# Fitting a Nanobody to a GyrI-like Protein

The target is a GyrI-like domain-containing protein from Blautia, possibly a single domain of it: MTAERRIVPLCFGPGWPEVPQAWGWHVRIIYLPPATIAASHYIGDDPELHANALIDNFVKERALEKVKPDLRCFGFNHPNPVDETGYHGYEAWVTIPADLEIPAPLEKKQFNGGLYAAHMISFGSFNEWDAFLEWIMKNKKYEFAGDLQDQEHMCGLMEEHLNFYNHIAHDVDLDHLQLDLLMPIRERKDNQNRDVGGG

The starting binder is a nanobody: QVQLVESGGGLVQPGGRLRLSCAASGFTSIPFFMQWYRQSPGTERELVAAILSFSDRTDYGDSVKGRFTISRDNAKTTVYLEMNSLKPEDTATYYCSAMTVHFAYWGRGTQVTVSS

All structures and binding outcomes here come from computation, not measurement. Numbering is sequential along each chain, and every change is in the binder.

Initially, CDR1 sets Phe32 against the target's hydrophobic Leu133, Met137, Phe144 and Leu157. CDR2 and neighbouring framework residues follow the target from Phe144 to Gln151, while CDR3 lies across target Trp129 and the loop from Asn80 to Glu84. This design is the first incumbent, the best so far, from which variants are made and against which they are judged.

## 1. Phe33→Gly, Leu52→Ile, Arg57→Lys, Phe103→Leu

Predicted affinity with these changes is compromised. Gly33 gives up packing on target Gln151 and Cys155, Lys57 loses arginine's hydrogen bonds to the target backbone, and Leu103 no longer reaches target Glu84. Gains, including Ile52 against target Phe144 and Leu148, apparently fail to compensate, though no single change can be blamed.

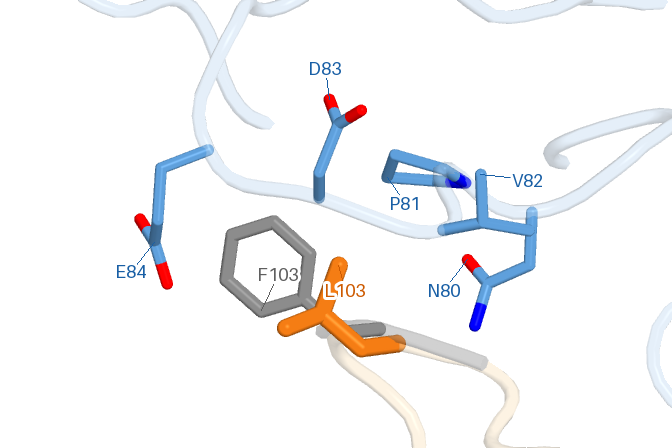
Phe103→Leu, with the old side chain gray, the new one orange, and target residues Asn80 to Glu84 blue. In every panel, a dashed line is a polar contact in that particular model; the discussion ignores those that don't recur across predictions.

## 2. Phe33→Asn, Arg57→Tyr

The computed binding verdict for this pair is much worse. Phe33 ordinarily rests on target Gln151 and Cys155, and Arg57 bonds to the backbone of target Phe144 and Gly146. The variant cannot be placed reliably, so what replaces those contacts is unknown.

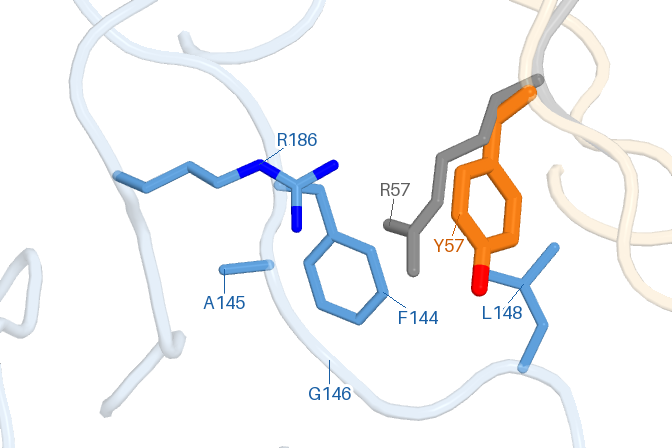
Arg57→Tyr, laid onto the incumbent's pose, near target Phe144, Gly146, Leu148 and Arg186.

## 3. Met99→Phe, His102→Lys

Evaluated together, these changes neither help nor hurt predicted binding. Phe99 keeps methionine's contacts with target Gln151 and Met154 and adds Leu157. Lys102, like histidine, only grazes the target. The extra packing brings no net benefit, and the incumbent stays.

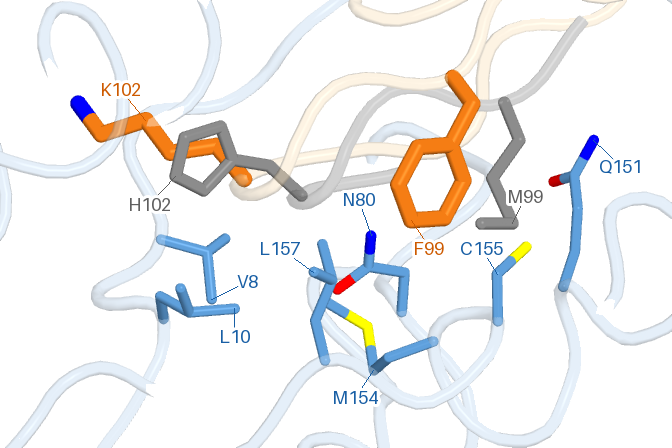
Met99→Phe and His102→Lys with target Asn80, Gln151, Met154 and Leu157.

## 4. Ile51→Arg, Arg57→Asn

With these changes, binding is expected to stay level with the incumbent. Position 51 has no lasting target contact either way. The shorter Asn57 merely brushes target Phe144 and Leu148, suggesting that arginine's backbone bonds are dispensable, or offset by its repulsion from target Arg186.

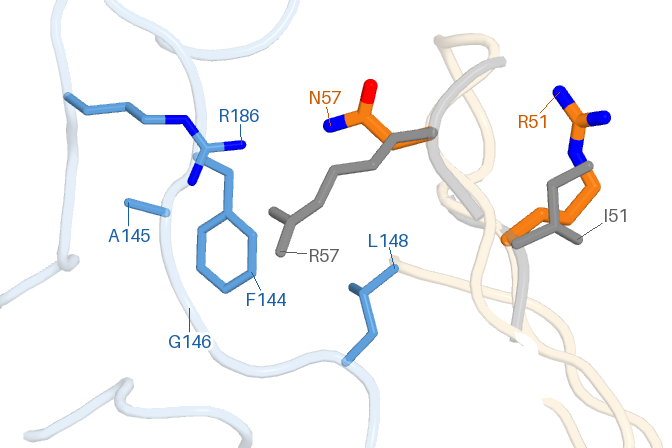
Arg57→Asn and Ile51→Arg with target Phe144, Leu148 and Arg186.

## 5. Phe32→Ile, Met99→Thr

Predicted affinity for this pair is essentially unaltered. Ile32 retains only Leu157 of the target's hydrophobic patch, and Thr99 withdraws from target Gln151 and Met154. New contacts, from binder Ile30 to target Asp130 and binder Phe54 to target Leu133, may make up the difference.

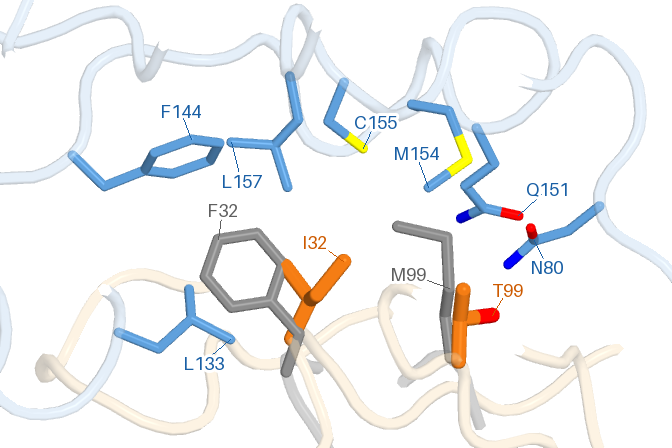
Phe32→Ile and Met99→Thr with target Leu133, Phe144, Met154 and Leu157.

## 6. Ile51→Val

The modelled binding verdict for Ile51→Val is steady. Neither side chain consistently meets the target. Elsewhere, binder Ile30 and Phe54 gain hydrophobic contacts, while binder Gln35 loses its bond to the backbone of target Leu148. The starting design remains the incumbent.

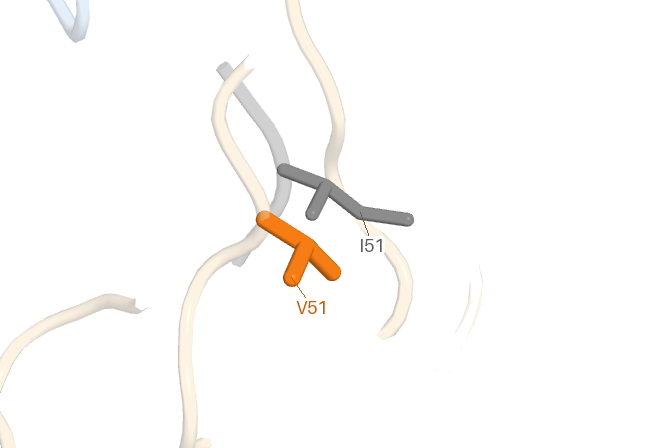
Ile51→Val, with no target residue close enough to draw.

## 7. Val101→Arg, Phe103→Leu

Taken together, these changes hurt predicted binding. In the incumbent, Val101 nestles against target Trp129 and Leu133, and Phe103 covers target Pro81, Asp83 and Glu84. A long, charged arginine plausibly suits valine's hydrophobic site poorly, but no dependable pose is available to support this.

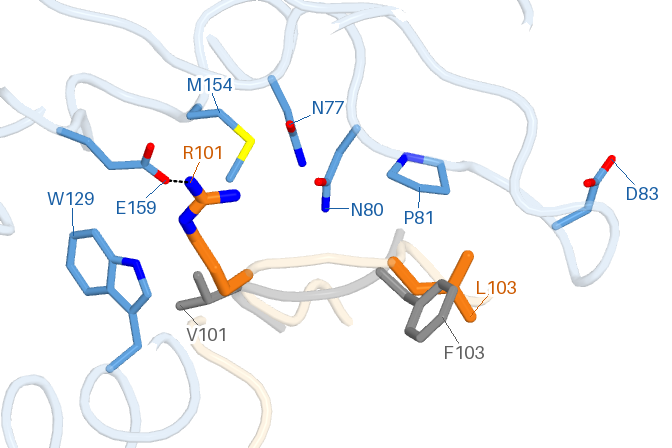
Val101→Arg and Phe103→Leu with target Asn80, Pro81, Asp83 and Trp129.

## 8. Phe32→Tyr, Arg57→Tyr, Phe103→Tyr, Ala104→Pro

Once these changes are made, binding is expected to fall far below the incumbent's. The pose is uncertain, so explanations are tentative. Tyr32 would bring a hydroxyl to the hydrophobic patch, and Pro104, lacking an amide hydrogen, could break alanine's backbone bond with target Pro81.

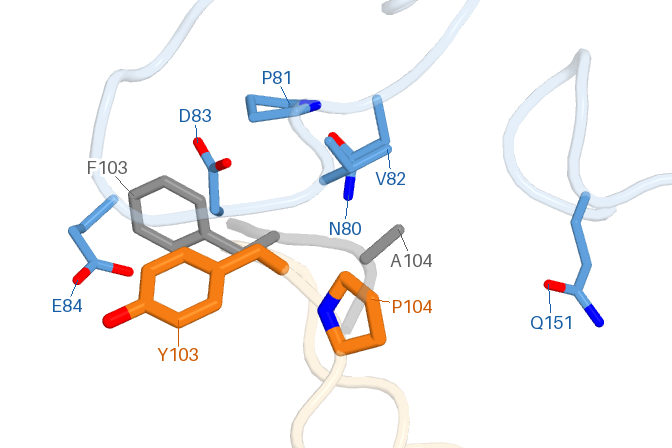
Phe103→Tyr and Ala104→Pro beside target Asn80 to Glu84.

## 9. Met99→Phe

Predicted affinity for Met99→Phe alone is improved, and this variant becomes the incumbent. The ring again adds target Leu157 to Gln151 and Met154, probably filling the site more completely. Binder Leu52 settles on target Leu148, and binder His102 bonds to target Asp130. By inference, Lys102 cancels this benefit in variant 3.

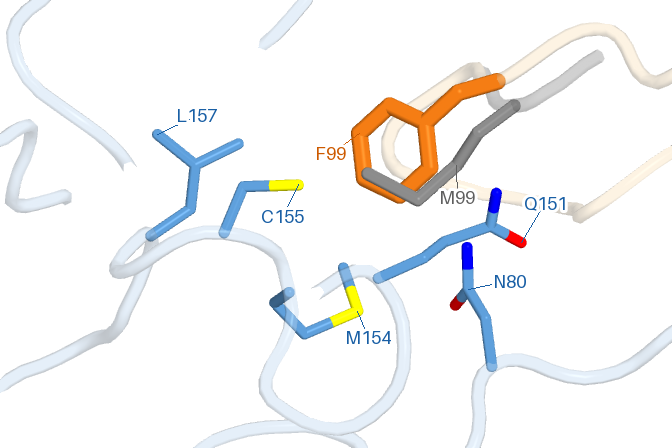
Met99→Phe among target Gln151, Met154, Cys155 and Leu157.

## 10. His102→Trp

On evaluation, His102→Trp hurts computed binding. The hydrogen bond to target Asp130 gives way to packing against target Phe126 and Asn127. The bulky indole may fit this partly polar surface less comfortably than histidine does.

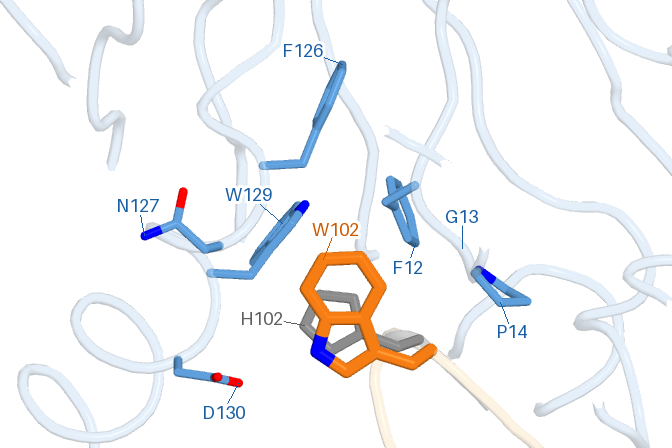
His102→Trp near target Phe126, Asn127, Trp129 and Asp130.

## 11. Gln35→Arg

With Gln35→Arg, binding is expected to decrease. Arginine still bonds to target Gln151 but releases the backbone of target Leu148, and binder His102 loses its bond to target Asp130. Since variant 6 sheds the Leu148 bond without evident cost, arginine's size or charge may also matter.

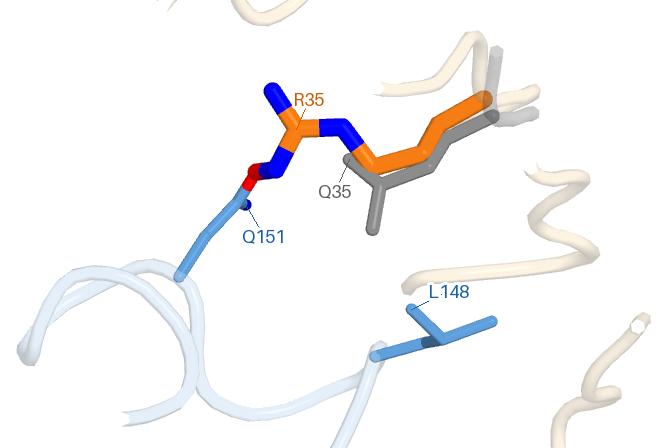
Gln35→Arg beside target Leu148 and Gln151.

## 12. Val101→Pro, Ala104→Thr

The predicted binding verdict for this pair is greatly improved, and both changes are carried forward. Pro101 stays against target Trp129 and Leu133 but forfeits valine's backbone bond to target Asn80. Thr104 supplies its own bond to Asn80 while preserving the backbone pairing with target Pro81. Proline may stiffen CDR3 as threonine anchors it, although their contributions cannot be separated.

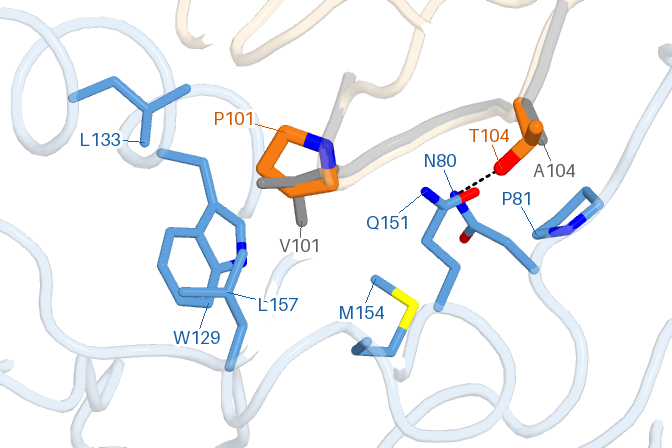
Val101→Pro and Ala104→Thr with target Asn80, Pro81, Trp129 and Leu133.

## 13. Phe32→Leu, Phe33→Val, His102→Leu, Phe103→Arg

Modelled affinity with these changes is improved, giving a new incumbent. Where Phe103 lay along the target's acidic loop, Arg103 forms a salt bridge with Glu84 and bonds to the backbone of Val82. Leu32 maintains packing on target Leu133, Phe144 and Leu157, whereas Val33 keeps only target Leu148, and Leu102 only target Phe126. Charge pairing is a plausible source of the gain, but no variant isolates it.

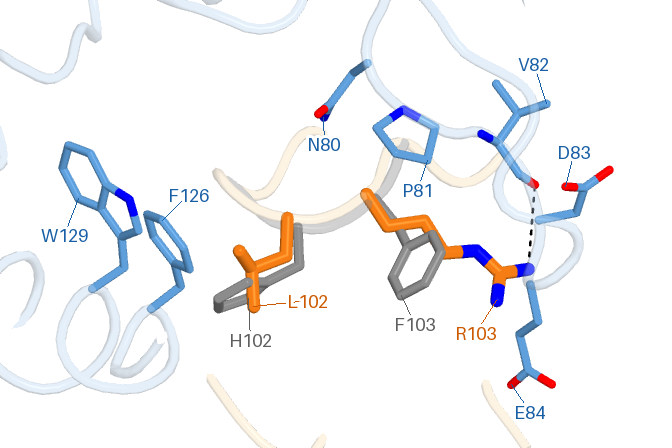
Phe103→Arg and His102→Leu with target Val82, Asp83, Glu84 and Phe126.

## 14. Asp59→Tyr, Ser97→Asp, Pro101→Leu, Arg103→Ser

For this set, the computed binding verdict is much worse. The pose shifts, Ser103 cannot replace the salt bridge to target Glu84, and Asp97 loses serine's bond to target Gln151. Leu101 touches the same residues as proline but may loosen the loop. A new bond from Tyr59 to target Gln149 evidently does not suffice.

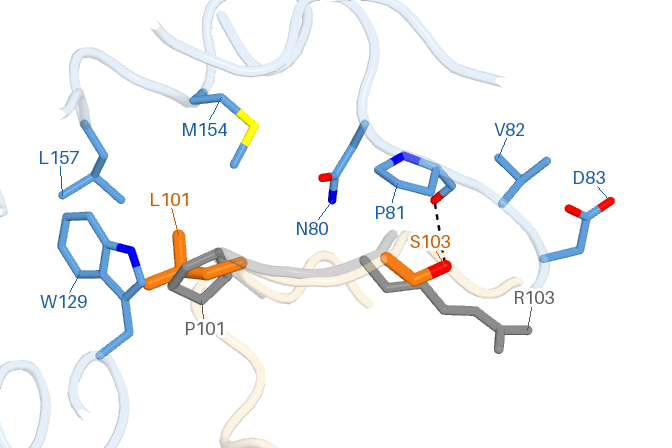
Pro101→Leu and Arg103→Ser with target Asn80, Pro81, Trp129 and Leu157.

## 15. Ser53→Thr, Asp56→Pro

These changes neither help nor hurt predicted binding. Neither CDR2 position holds a persistent target contact before or after, which may explain the tolerance. The incumbent stands.

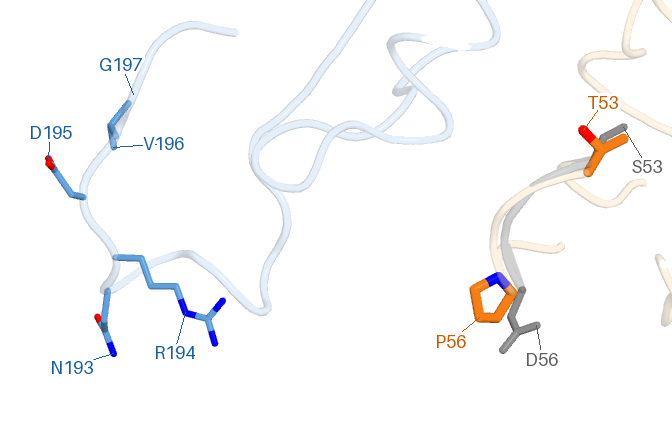
Asp56→Pro and Ser53→Thr with target Asn193 to Gly197.

## 16. Ile51→Leu, Arg57→Leu, Asp59→Met, Leu102→Glu

With these changes in place, binding is expected to weaken. Glu102 still meets target Phe126 but brings negative charge near target Asp130, a likely repulsion. Leu57 drops arginine's backbone bonds, Leu51 makes no stable contact, and binder Gln35 and Ser97 lose hydrogen bonds. Added packing of Met59 on target Leu148 seems insufficient to offset this.

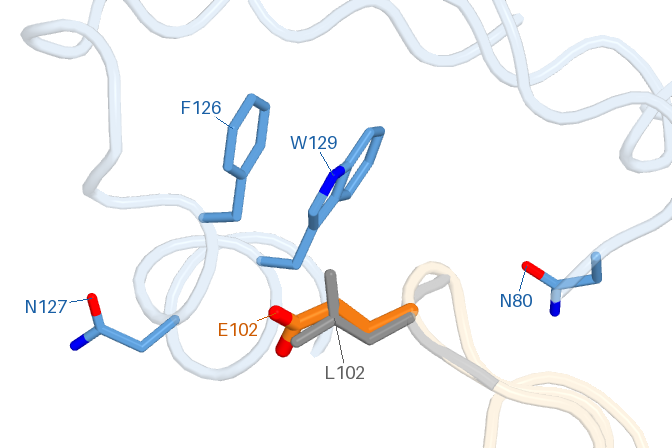
Leu102→Glu near target Phe126, Asn127 and Trp129.

## What the target asks of a binder

The best design overall is variant 13: QVQLVESGGGLVQPGGRLRLSCAASGFTSIPLVMQWYRQSPGTERELVAAILSFSDRTDYGDSVKGRFTISRDNAKTTVYLEMNSLKPEDTATYYCSAFTPLRTYWGRGTQVTVSS

It carries Phe32→Leu, Phe33→Val, Met99→Phe, Val101→Pro, His102→Leu, Phe103→Arg and Ala104→Thr. It is predicted to bind far better than the start, with a confidently modelled interface.

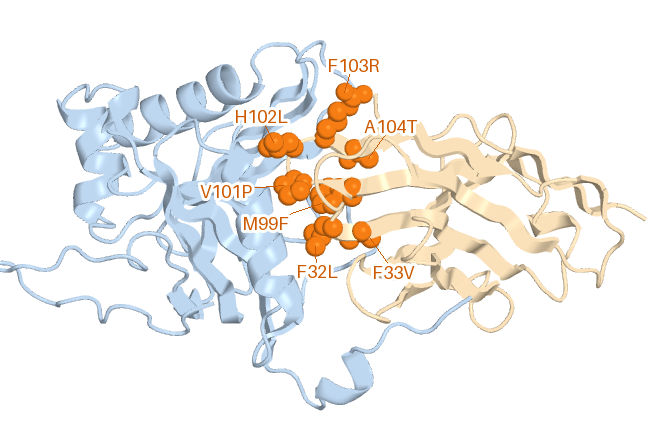
The final complex, with the target pale blue, the binder pale orange and side chains that differ from the start as orange spheres.

The predictions favor a hydrophobic core. Binder Leu32 and Pro101 cover target Leu133 and Leu157, while binder Val33, Leu52 and Phe54 meet the surface around target Phe144 and Leu148. An aromatic ring at binder position 99, against target Gln151 and Met154, is the only gain demonstrated in isolation.

Around that core they favor matched polar groups: binder Gln35, Tyr37 and Ser97 bonding to target Gln151, threonine at 104 for target Asn80, and arginine at 103 for target Glu84. Binder positions 51, 53 and 56 appear tolerant.

They disfavor arginine at binder position 35 and tryptophan, and probably either charge, at 102. With less certainty, because the changes come in groups, they also count against glycine or asparagine at 33, tyrosine at 57, aspartate at 97, arginine or leucine at 101, leucine or serine at 103, and proline at 104.